User: An arginine stands among hydrophobic and aromatic side chains on the strands of this site. The target is a DUF1934 domain-containing protein from Fructilactobacillus fructivorans.

Target sequence: MTENEKTKKVQVEISTEINQDGNVERHHFEENGQLVTINGNRYLRYVEHVTGQPDVPVTYRIGKDSIRLTRAGENHLELHFKPNETIEDLYRTPYGNLKIGAHTTSIKQSKDAQTGLEIIEINYELYTNGQKVGDYRVKLQFKC

Starting antibody Fv: VH: QVQLQQSGPELVKPGASVKISCKASGYSFAYYFISWVKQRPGEGPEWIGRIIAEDGDISSTGKFKDKATLTADKSSNTAYIHLSSLTSEDSAVYFCARSPGNNGLEYWGQGTTLTVSS VL: DIQMTQSPASLSASVGEAVTITCRLSENVDNYLAWYQQKQGKSPQLLVYRISKLKEGVPSRFSGSGSGTQFSLKINSLQPEDFGTYYCQHTDDDPFTFGGGTKLEIK

The two are predicted to dock like this:
Amino acid sequence: MTENEKTKKVQVEISTEINQDGNVERHHFEENGQLVTINGNRYLRYVEHVTGQPDVPVTYRIGKDSIRLTRAGENHLELHFKPNETIEDLYRTPYGNLKIGAHTTSIKQSKDAQTGLEIIEINYELYTNGQKVGDYRVKLQFKC
Amino acid sequence: QVQLQQSGPELVKPGASVKISCKASGYSFAYYFISWVKQRPGEGPEWIGRIIAEDGDISSTGKFKDKATLTADKSSNTAYIHLSSLTSEDSAVYFCARSPGNNGLEYWGQGTTLTVSS
Amino acid sequence: DIQMTQSPASLSASVGEAVTITCRLSENVDNYLAWYQQKQGKSPQLLVYRISKLKEGVPSRFSGSGSGTQFSLKINSLQPEDFGTYYCQHTDDDPFTFGGGTKLEIK
Repeated sequence: MTENEKTKKVQVEISTEINQDGNVERHHFEENGQLVTINGNRYLRYVEHVTGQPDVPVTYRIGKDSIRLTRAGENHLELHFKPNETIEDLYRTPYGNLKIGAHTTSIKQSKDAQTGLEIIEINYELYTNGQKVGDYRVKLQFKC
Repeated sequence: QVQLQQSGPELVKPGASVKISCKASGYSFAYYFISWVKQRPGEGPEWIGRIIAEDGDISSTGKFKDKATLTADKSSNTAYIHLSSLTSEDSAVYFCARSPGNNGLEYWGQGTTLTVSS
Repeated sequence: DIQMTQSPASLSASVGEAVTITCRLSENVDNYLAWYQQKQGKSPQLLVYRISKLKEGVPSRFSGSGSGTQFSLKINSLQPEDFGTYYCQHTDDDPFTFGGGTKLEIK
């Protein structure tokens, strides 16, 4: 039986580590967001605010064994994460078609019953047009 | 470029219903909220509610819960407000507006004038 | 619901002056406060969101500030095109209420 929940306010911390041939970049964001459960699917939504850039709505749809990331900027980007799978999709851009995808090595989820803090860590390899771009680790931390 | 195009003016009798549309273009429609705002002549704007088409999440002001129904159609990039049991108090301009999350209402439709003639 | 009280309700000022419009809330909000300008017969237009962030294309003579329950919109070096009605709005918790407005007339 599927339960629906009201939208809850959350504080979201997003940490990304990108390794491209030994060159490591780290990014950290704190955003106010929302967590909503609709028909058994959990949606974590926030707006990405980068100085000098338009704001970008970001959504993670969190399932039992898979996660979908959507970044709805000027170009729509969607990544599907499922452990030990490579999932790619074809994107139309003004400059031609681009194949973007991820090979997910792991998804780790935990929730502290006392504090309500939930942690989701996604480890994946990013591919564009069949070529590996780098290794990515994304850590989401949120509580209501 | 982001555009929100609303349907034309409506003149209706008390007790009727009306559906106002807001067609979006120039952006990824399903992932931005569409808010609806009522403004009576000489008054300030009044927020009715909002919808996001990606997951169907709706929130609204309790005052409008039995008056207004919000829907969205991803295939046509169109949001709708359905107003029922109309009275003269419902005569107003109705705007749609887009926002990313809880940011402000950054792009607005041109407004739709509703006149309920008693 | 969060009550929004704008002051003043109306204001007259000369070109080149600075004006400040205030918005007082009945409850604390985080950083979700926006300001709009509305010309007669037109849709409201966003000026400032998240207290102090200017929307792209808004002149730098506009600035927003505040915290907690009290917020301000300042217009430096007032221009003829700045006349109109100004509204604050919070977007923290439903419902996203607007203030009552401030009518700005240019002398």

How do they meet?

Reply: Every structure and binding outcome here is calculated, and none is measured. Numbering runs sequentially along each chain. That arginine, target R45, pairs with VH D55 and D57, while target R68 pairs with VH E54. VH Y31 and Y32 cover the patch around target A72, and VL aspartates face target K9. This design is the first baseline.

User: What happens with D to R at VH position 57 and Y to W at VL position 49?

Reply: Predicted affinity decreases sharply. In CDR-H2, D57 bonds to target T7 and R45, while framework Y49 hydrogen-bonds to target D55. The variant has no reliable placement. Arginine may repel R45, and tryptophan lacks the hydroxyl, but either swap could be responsible.

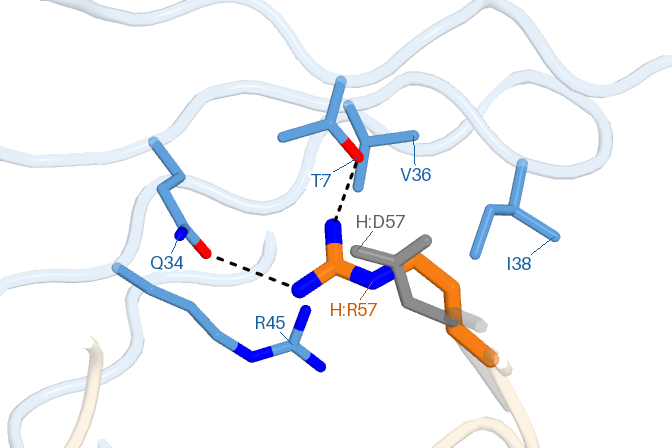
VH D to R at 57 near target T7 and R45, with the old side chain gray, the new orange and target residues blue. The close-ups each come from a single predicted structure, whose polar contacts are dashed; the text follows the consensus of the predictions, so the two can differ.

User: And F to Y at VH position 33, with D to G at VL position 92?

Reply: Predicted affinity is essentially unchanged, so the baseline stays. F33 in CDR-H1 only grazes target Q34 and R45, whereas tyrosine hydrogen-bonds to R45. Glycine gives up the CDR-L3 salt bridge to target K9, and VH P100 leaves target V47. Gains and losses may cancel.

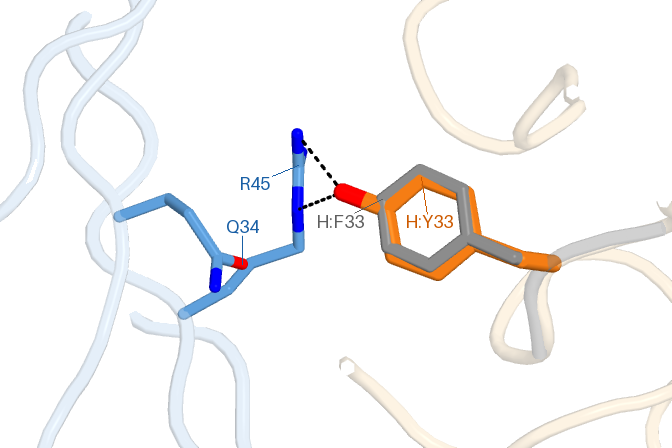
VH F to Y at 33, with target Q34 and R45.

User: What about P to S at VH position 100 and R to F at VL position 50?

Reply: The calculation strongly disfavors them. P100 in CDR-H3 rests against target V47 and P57, and R50 in CDR-L2 lies against target H49 and hydrogen-bonds to it. Serine offers less nonpolar surface and phenylalanine no polar group, though with no dependable complex these explanations are tentative.

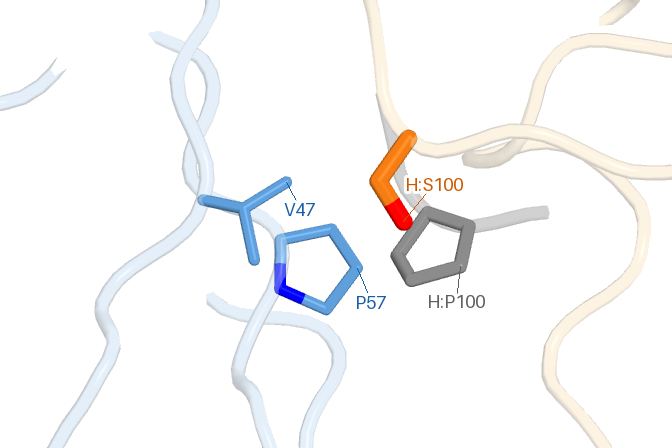
VH P to S at 100, with target V47 and P57.

User: How about F to K at VH position 33 and Y to R at VL position 49?

Reply: This is a poorer predicted binder. R49 turns the hydrogen bond with target D55 into a salt bridge, and VH E54 gains one with target R45. However, K33 merely brushes target Q34, VH E106 comes close to the like-charged target D55, and VL D93 loses target K9. Those costs may outweigh the new pairs.

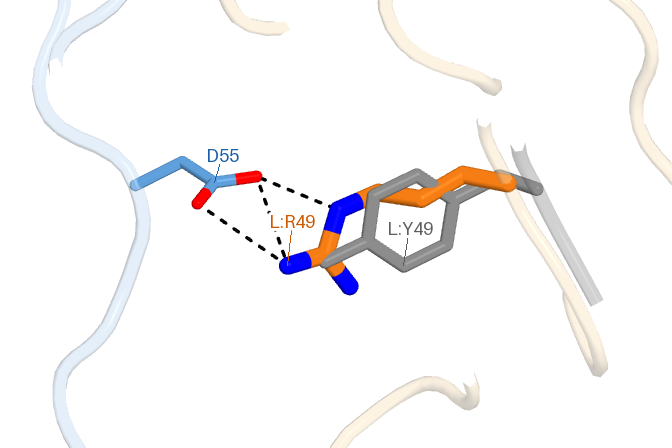
VL Y to R at 49, with target D55.

User: What does Y to G at VH position 32 do?

Reply: It is expected to reduce affinity greatly. This CDR-H1 tyrosine nestles against target P57 and A72 and hydrogen-bonds to the A72 backbone. With glycine, the binding mode becomes uncertain. Since this is the only swap, the tyrosine appears to be an anchor, though added loop flexibility could also matter.

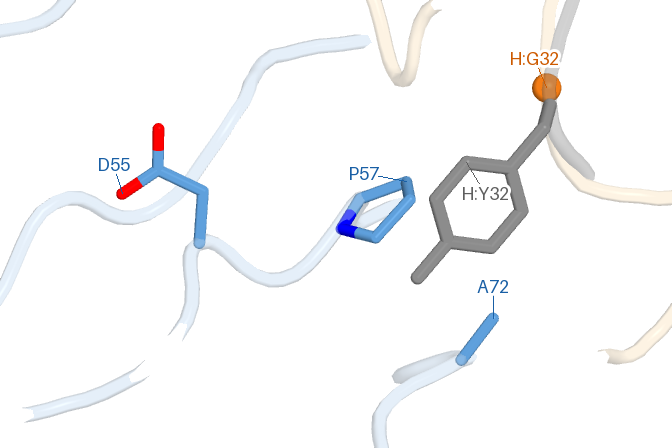
VH Y to G at 32, laid onto the earlier design's pose, with target P57 and A72.

User: And F to Y at VH position 33, with I to T at VH position 58?

Reply: Predicted affinity increases, and both swaps enter the baseline. Y33 only skims target Q34 and R45 here, as phenylalanine does, and neither residue at 58 in CDR-H2 steadily touches the target. Target R45 trades its salt bridge with VH D57 for one with VH E54, and VH P100 loses target V47. These contacts do not clearly explain the gain.

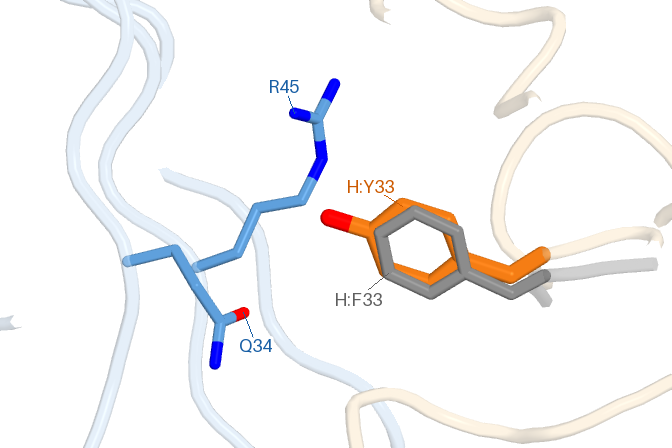
VH F to Y at 33, beside target Q34 and R45.

User: What about Y to E at VH position 33 and N to W at VH position 103?

Reply: Together they are heavily disfavored by the calculation, which finds no trustworthy arrangement. Y33 has only glancing contacts, while N103 in CDR-H3 hydrogen-bonds to target D55. Tryptophan may be too bulky for that polar spot, but burying glutamate's charge could also hurt.

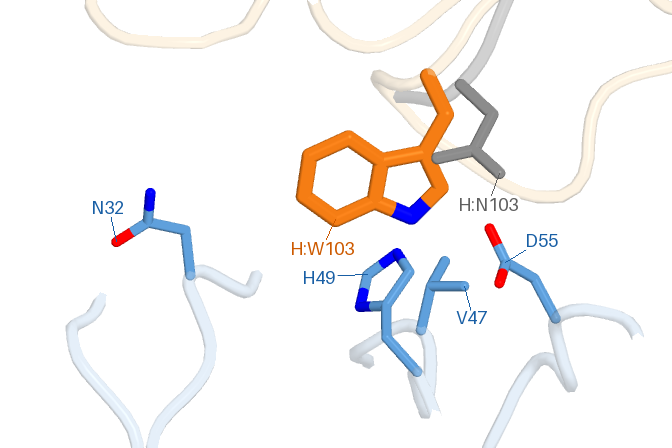
VH N to W at 103, laid onto the earlier design's pose, with target H49 and D55.

User: How does Y to I at VH position 31 fare?

Reply: Predicted affinity decreases. The CDR-H1 tyrosine lies across target T70, A72 and H76. Isoleucine keeps T70 and A72 and adds target P57 but misses H76, and VL D30 loses its hydrogen bond to target N32. A long, flat ring seems to span this patch better.

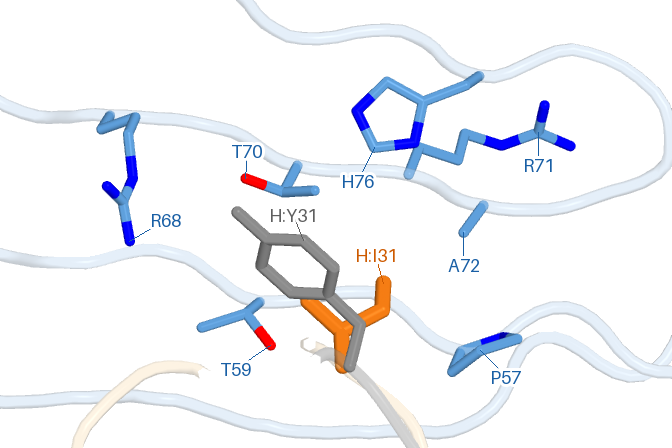
VH Y to I at 31, with target P57, T70, A72 and H76.

User: And S to D at VH position 28?

Reply: Predicted affinity holds about level, and the baseline keeps serine. Both residues hydrogen-bond from CDR-H1 to target H76. Aspartate also leans on H76 and target A72, and VL Y32 gains a bond to the target N32 backbone, without evident benefit. Either small polar residue seems adequate.

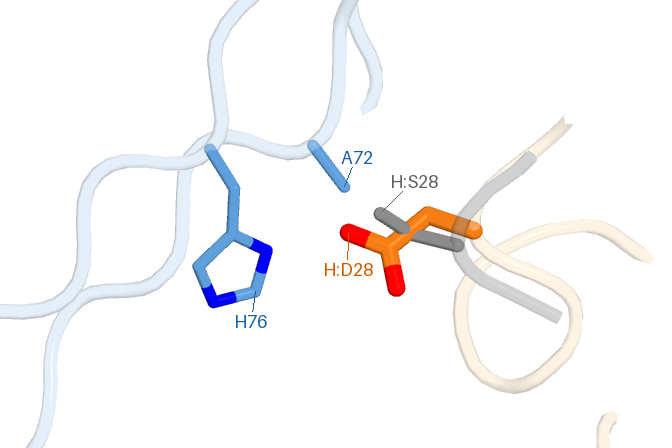
VH S to D at 28, with target A72 and H76.

User: What about Y to L at VH position 32 and N to L at VH position 103?

Reply: The variant is a much poorer predicted binder, with no well-defined complex. Leucine side chains can reproduce neither the hydrogen bond from Y32 to target A72 nor that from N103 to target D55. Hydrophobic bulk alone seems insufficient at one or both positions.

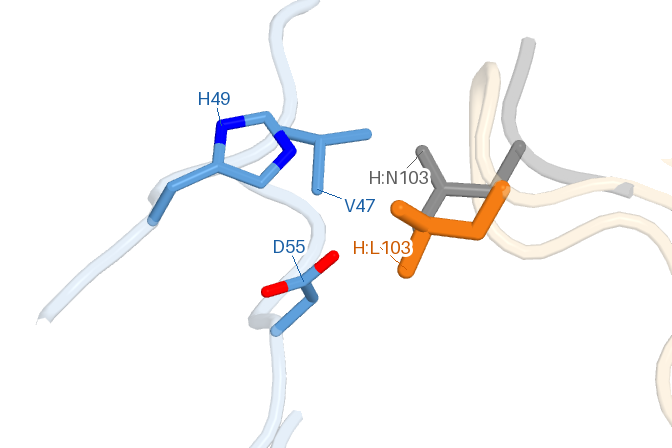
VH N to L at 103, laid onto the earlier design's pose, with target H49 and D55.

User: And E to D at VH position 54, with K to R at VL position 53?

Reply: The pair is expected to enhance affinity and is carried forward. In CDR-H2, the shorter D54 keeps the salt bridges to target R45 and R68 and settles against R45, leaving target Y43 and T59. In CDR-L2, K53 has no lasting contact, but R53 lies against target H49 and hydrogen-bonds to it, taking over from VL R50. VL D30 loses its bond to target N32. Either swap could supply the gain.

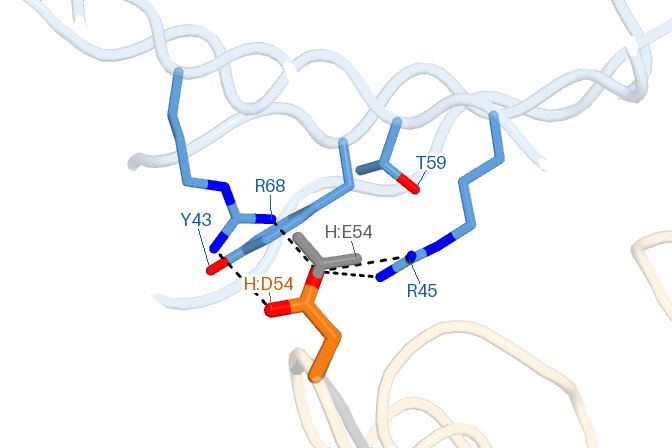
VH E to D at 54, with target Y43, R45, T59 and R68.

User: How about Y to M at VH position 32 and N to Y at VH position 103?

Reply: Predicted affinity decreases steeply, and the placement is again unreliable. Methionine lacks the ring and hydroxyl that Y32 offers target P57 and A72, and tyrosine may overshoot target D55, the partner of N103. Losing Y32 might be explanation enough.

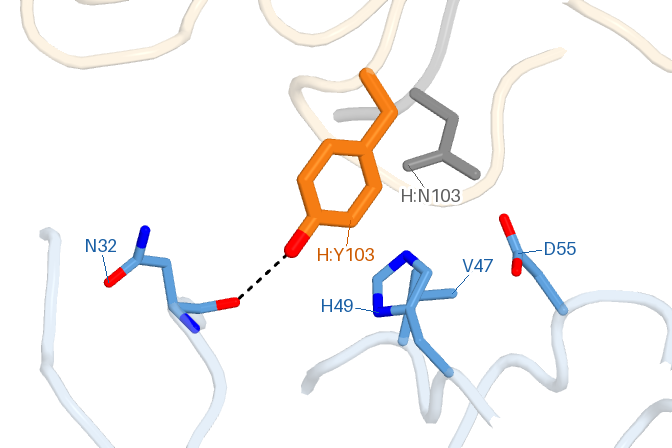
VH N to Y at 103, with target V47, H49 and D55.

User: What about D to S at VH position 57 and P to W at VH position 100?

Reply: These are expected to reduce affinity substantially. D57 bonds to target T7 and touches V36 and I38, whereas serine just brushes V36. W100 retains proline's contacts with target V47 and P57 and reaches target D55, but VH N103 loses its bond there and VH Y32 no longer rests on target A72. Tryptophan may be crowding its neighbors.

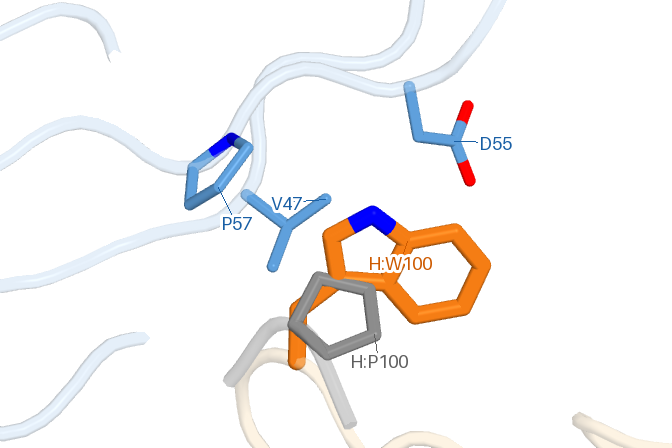
VH P to W at 100, with target V47, D55 and P57.

User: And D to Y at VH position 57?

Reply: The calculation favors it, making this the new baseline. Tyrosine gives up the T7 hydrogen bond and I38 contact to spread over target K6, T7 and V36. VL D93 gains a salt bridge to K6, VL D94 a backbone hydrogen bond to it, and VH N102 a contact with target Q34. Aspartate no longer pairs with target R45 at this stage, so a broad, neutral ring plausibly serves better.

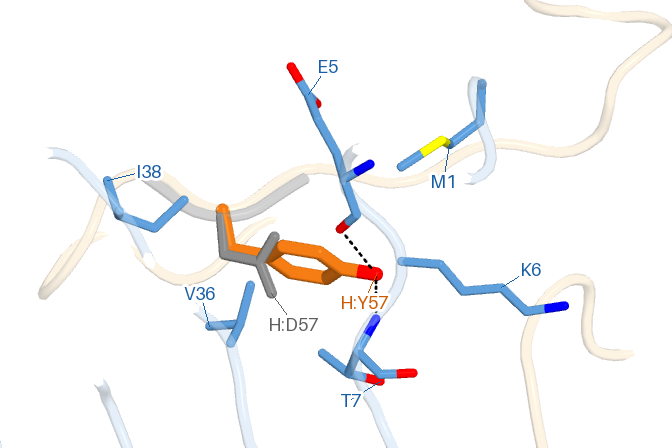
VH D to Y at 57, with target K6, T7, V36 and I38.

User: What about D to S at VL position 92 and D to L at VL position 94?

Reply: The result is a poorer predicted binder. In CDR-L3, S92 loses the salt bridge to target K9, and L94 the backbone bond to target K6. VL D93 picks up K9 and VL R50 regains target H49, but VH Y31 loses a hydrogen bond to target E78 and other contacts loosen. Less negative charge probably suits these lysines poorly.

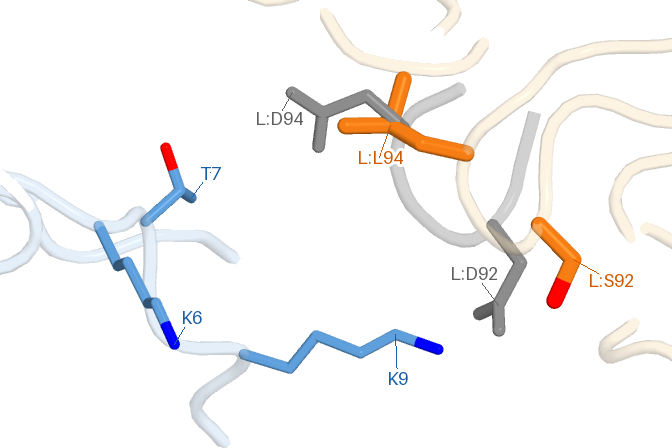
VL D to S at 92 and D to L at 94, with target K6, T7 and K9.

User: Which design comes out best overall?

Reply: The one carrying VH Y33, D54, Y57 and T58 with VL R53. It is a far better predicted binder than the start, with a confidently modelled interface.

Final sequence: VH: QVQLQQSGPELVKPGASVKISCKASGYSFAYYYISWVKQRPGEGPEWIGRIIADDGYTSSTGKFKDKATLTADKSSNTAYIHLSSLTSEDSAVYFCARSPGNNGLEYWGQGTTLTVSS VL: DIQMTQSPASLSASVGEAVTITCRLSENVDNYLAWYQQKQGKSPQLLVYRISRLKEGVPSRFSGSGSGTQFSLKINSLQPEDFGTYYCQHTDDDPFTFGGGTKLEIK

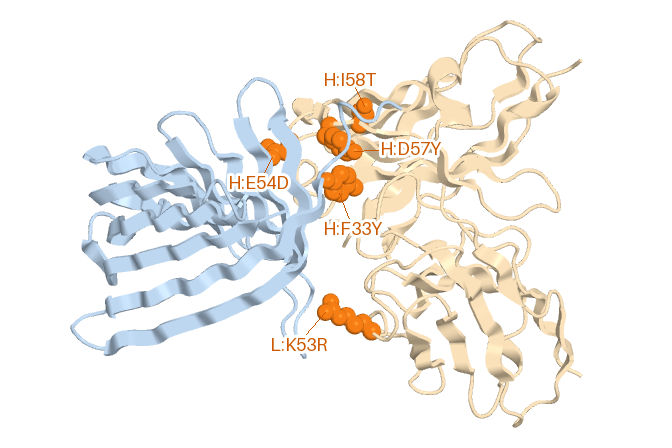
The whole final complex, target pale blue and binder pale orange, with side chains that differ from the start as orange spheres.

User: So what does this target want?

Reply: The predictions favor tyrosines at VH 31 and 32 over the target's A72 patch, and at VH 57 against target K6, T7 and V36. Single swaps support all three.

The evidence elsewhere comes from paired swaps and modelled contacts. It favors aspartates at VH 54 and 55 by target R45 and R68, an acidic CDR-L3 facing target K6 and K9, and arginine at VL 53 beside target H49. Compact VH P100 suits target V47 and P57, while VH N103 and VL Y49 offer neutral hydrogen bonds to target D55.

The predictions argue against replacing the CDR-H1 tyrosines at 31 and 32 and, less certainly, against bulk at VH 100 or 103, charge at VH 33, or stripping acids from CDR-L3.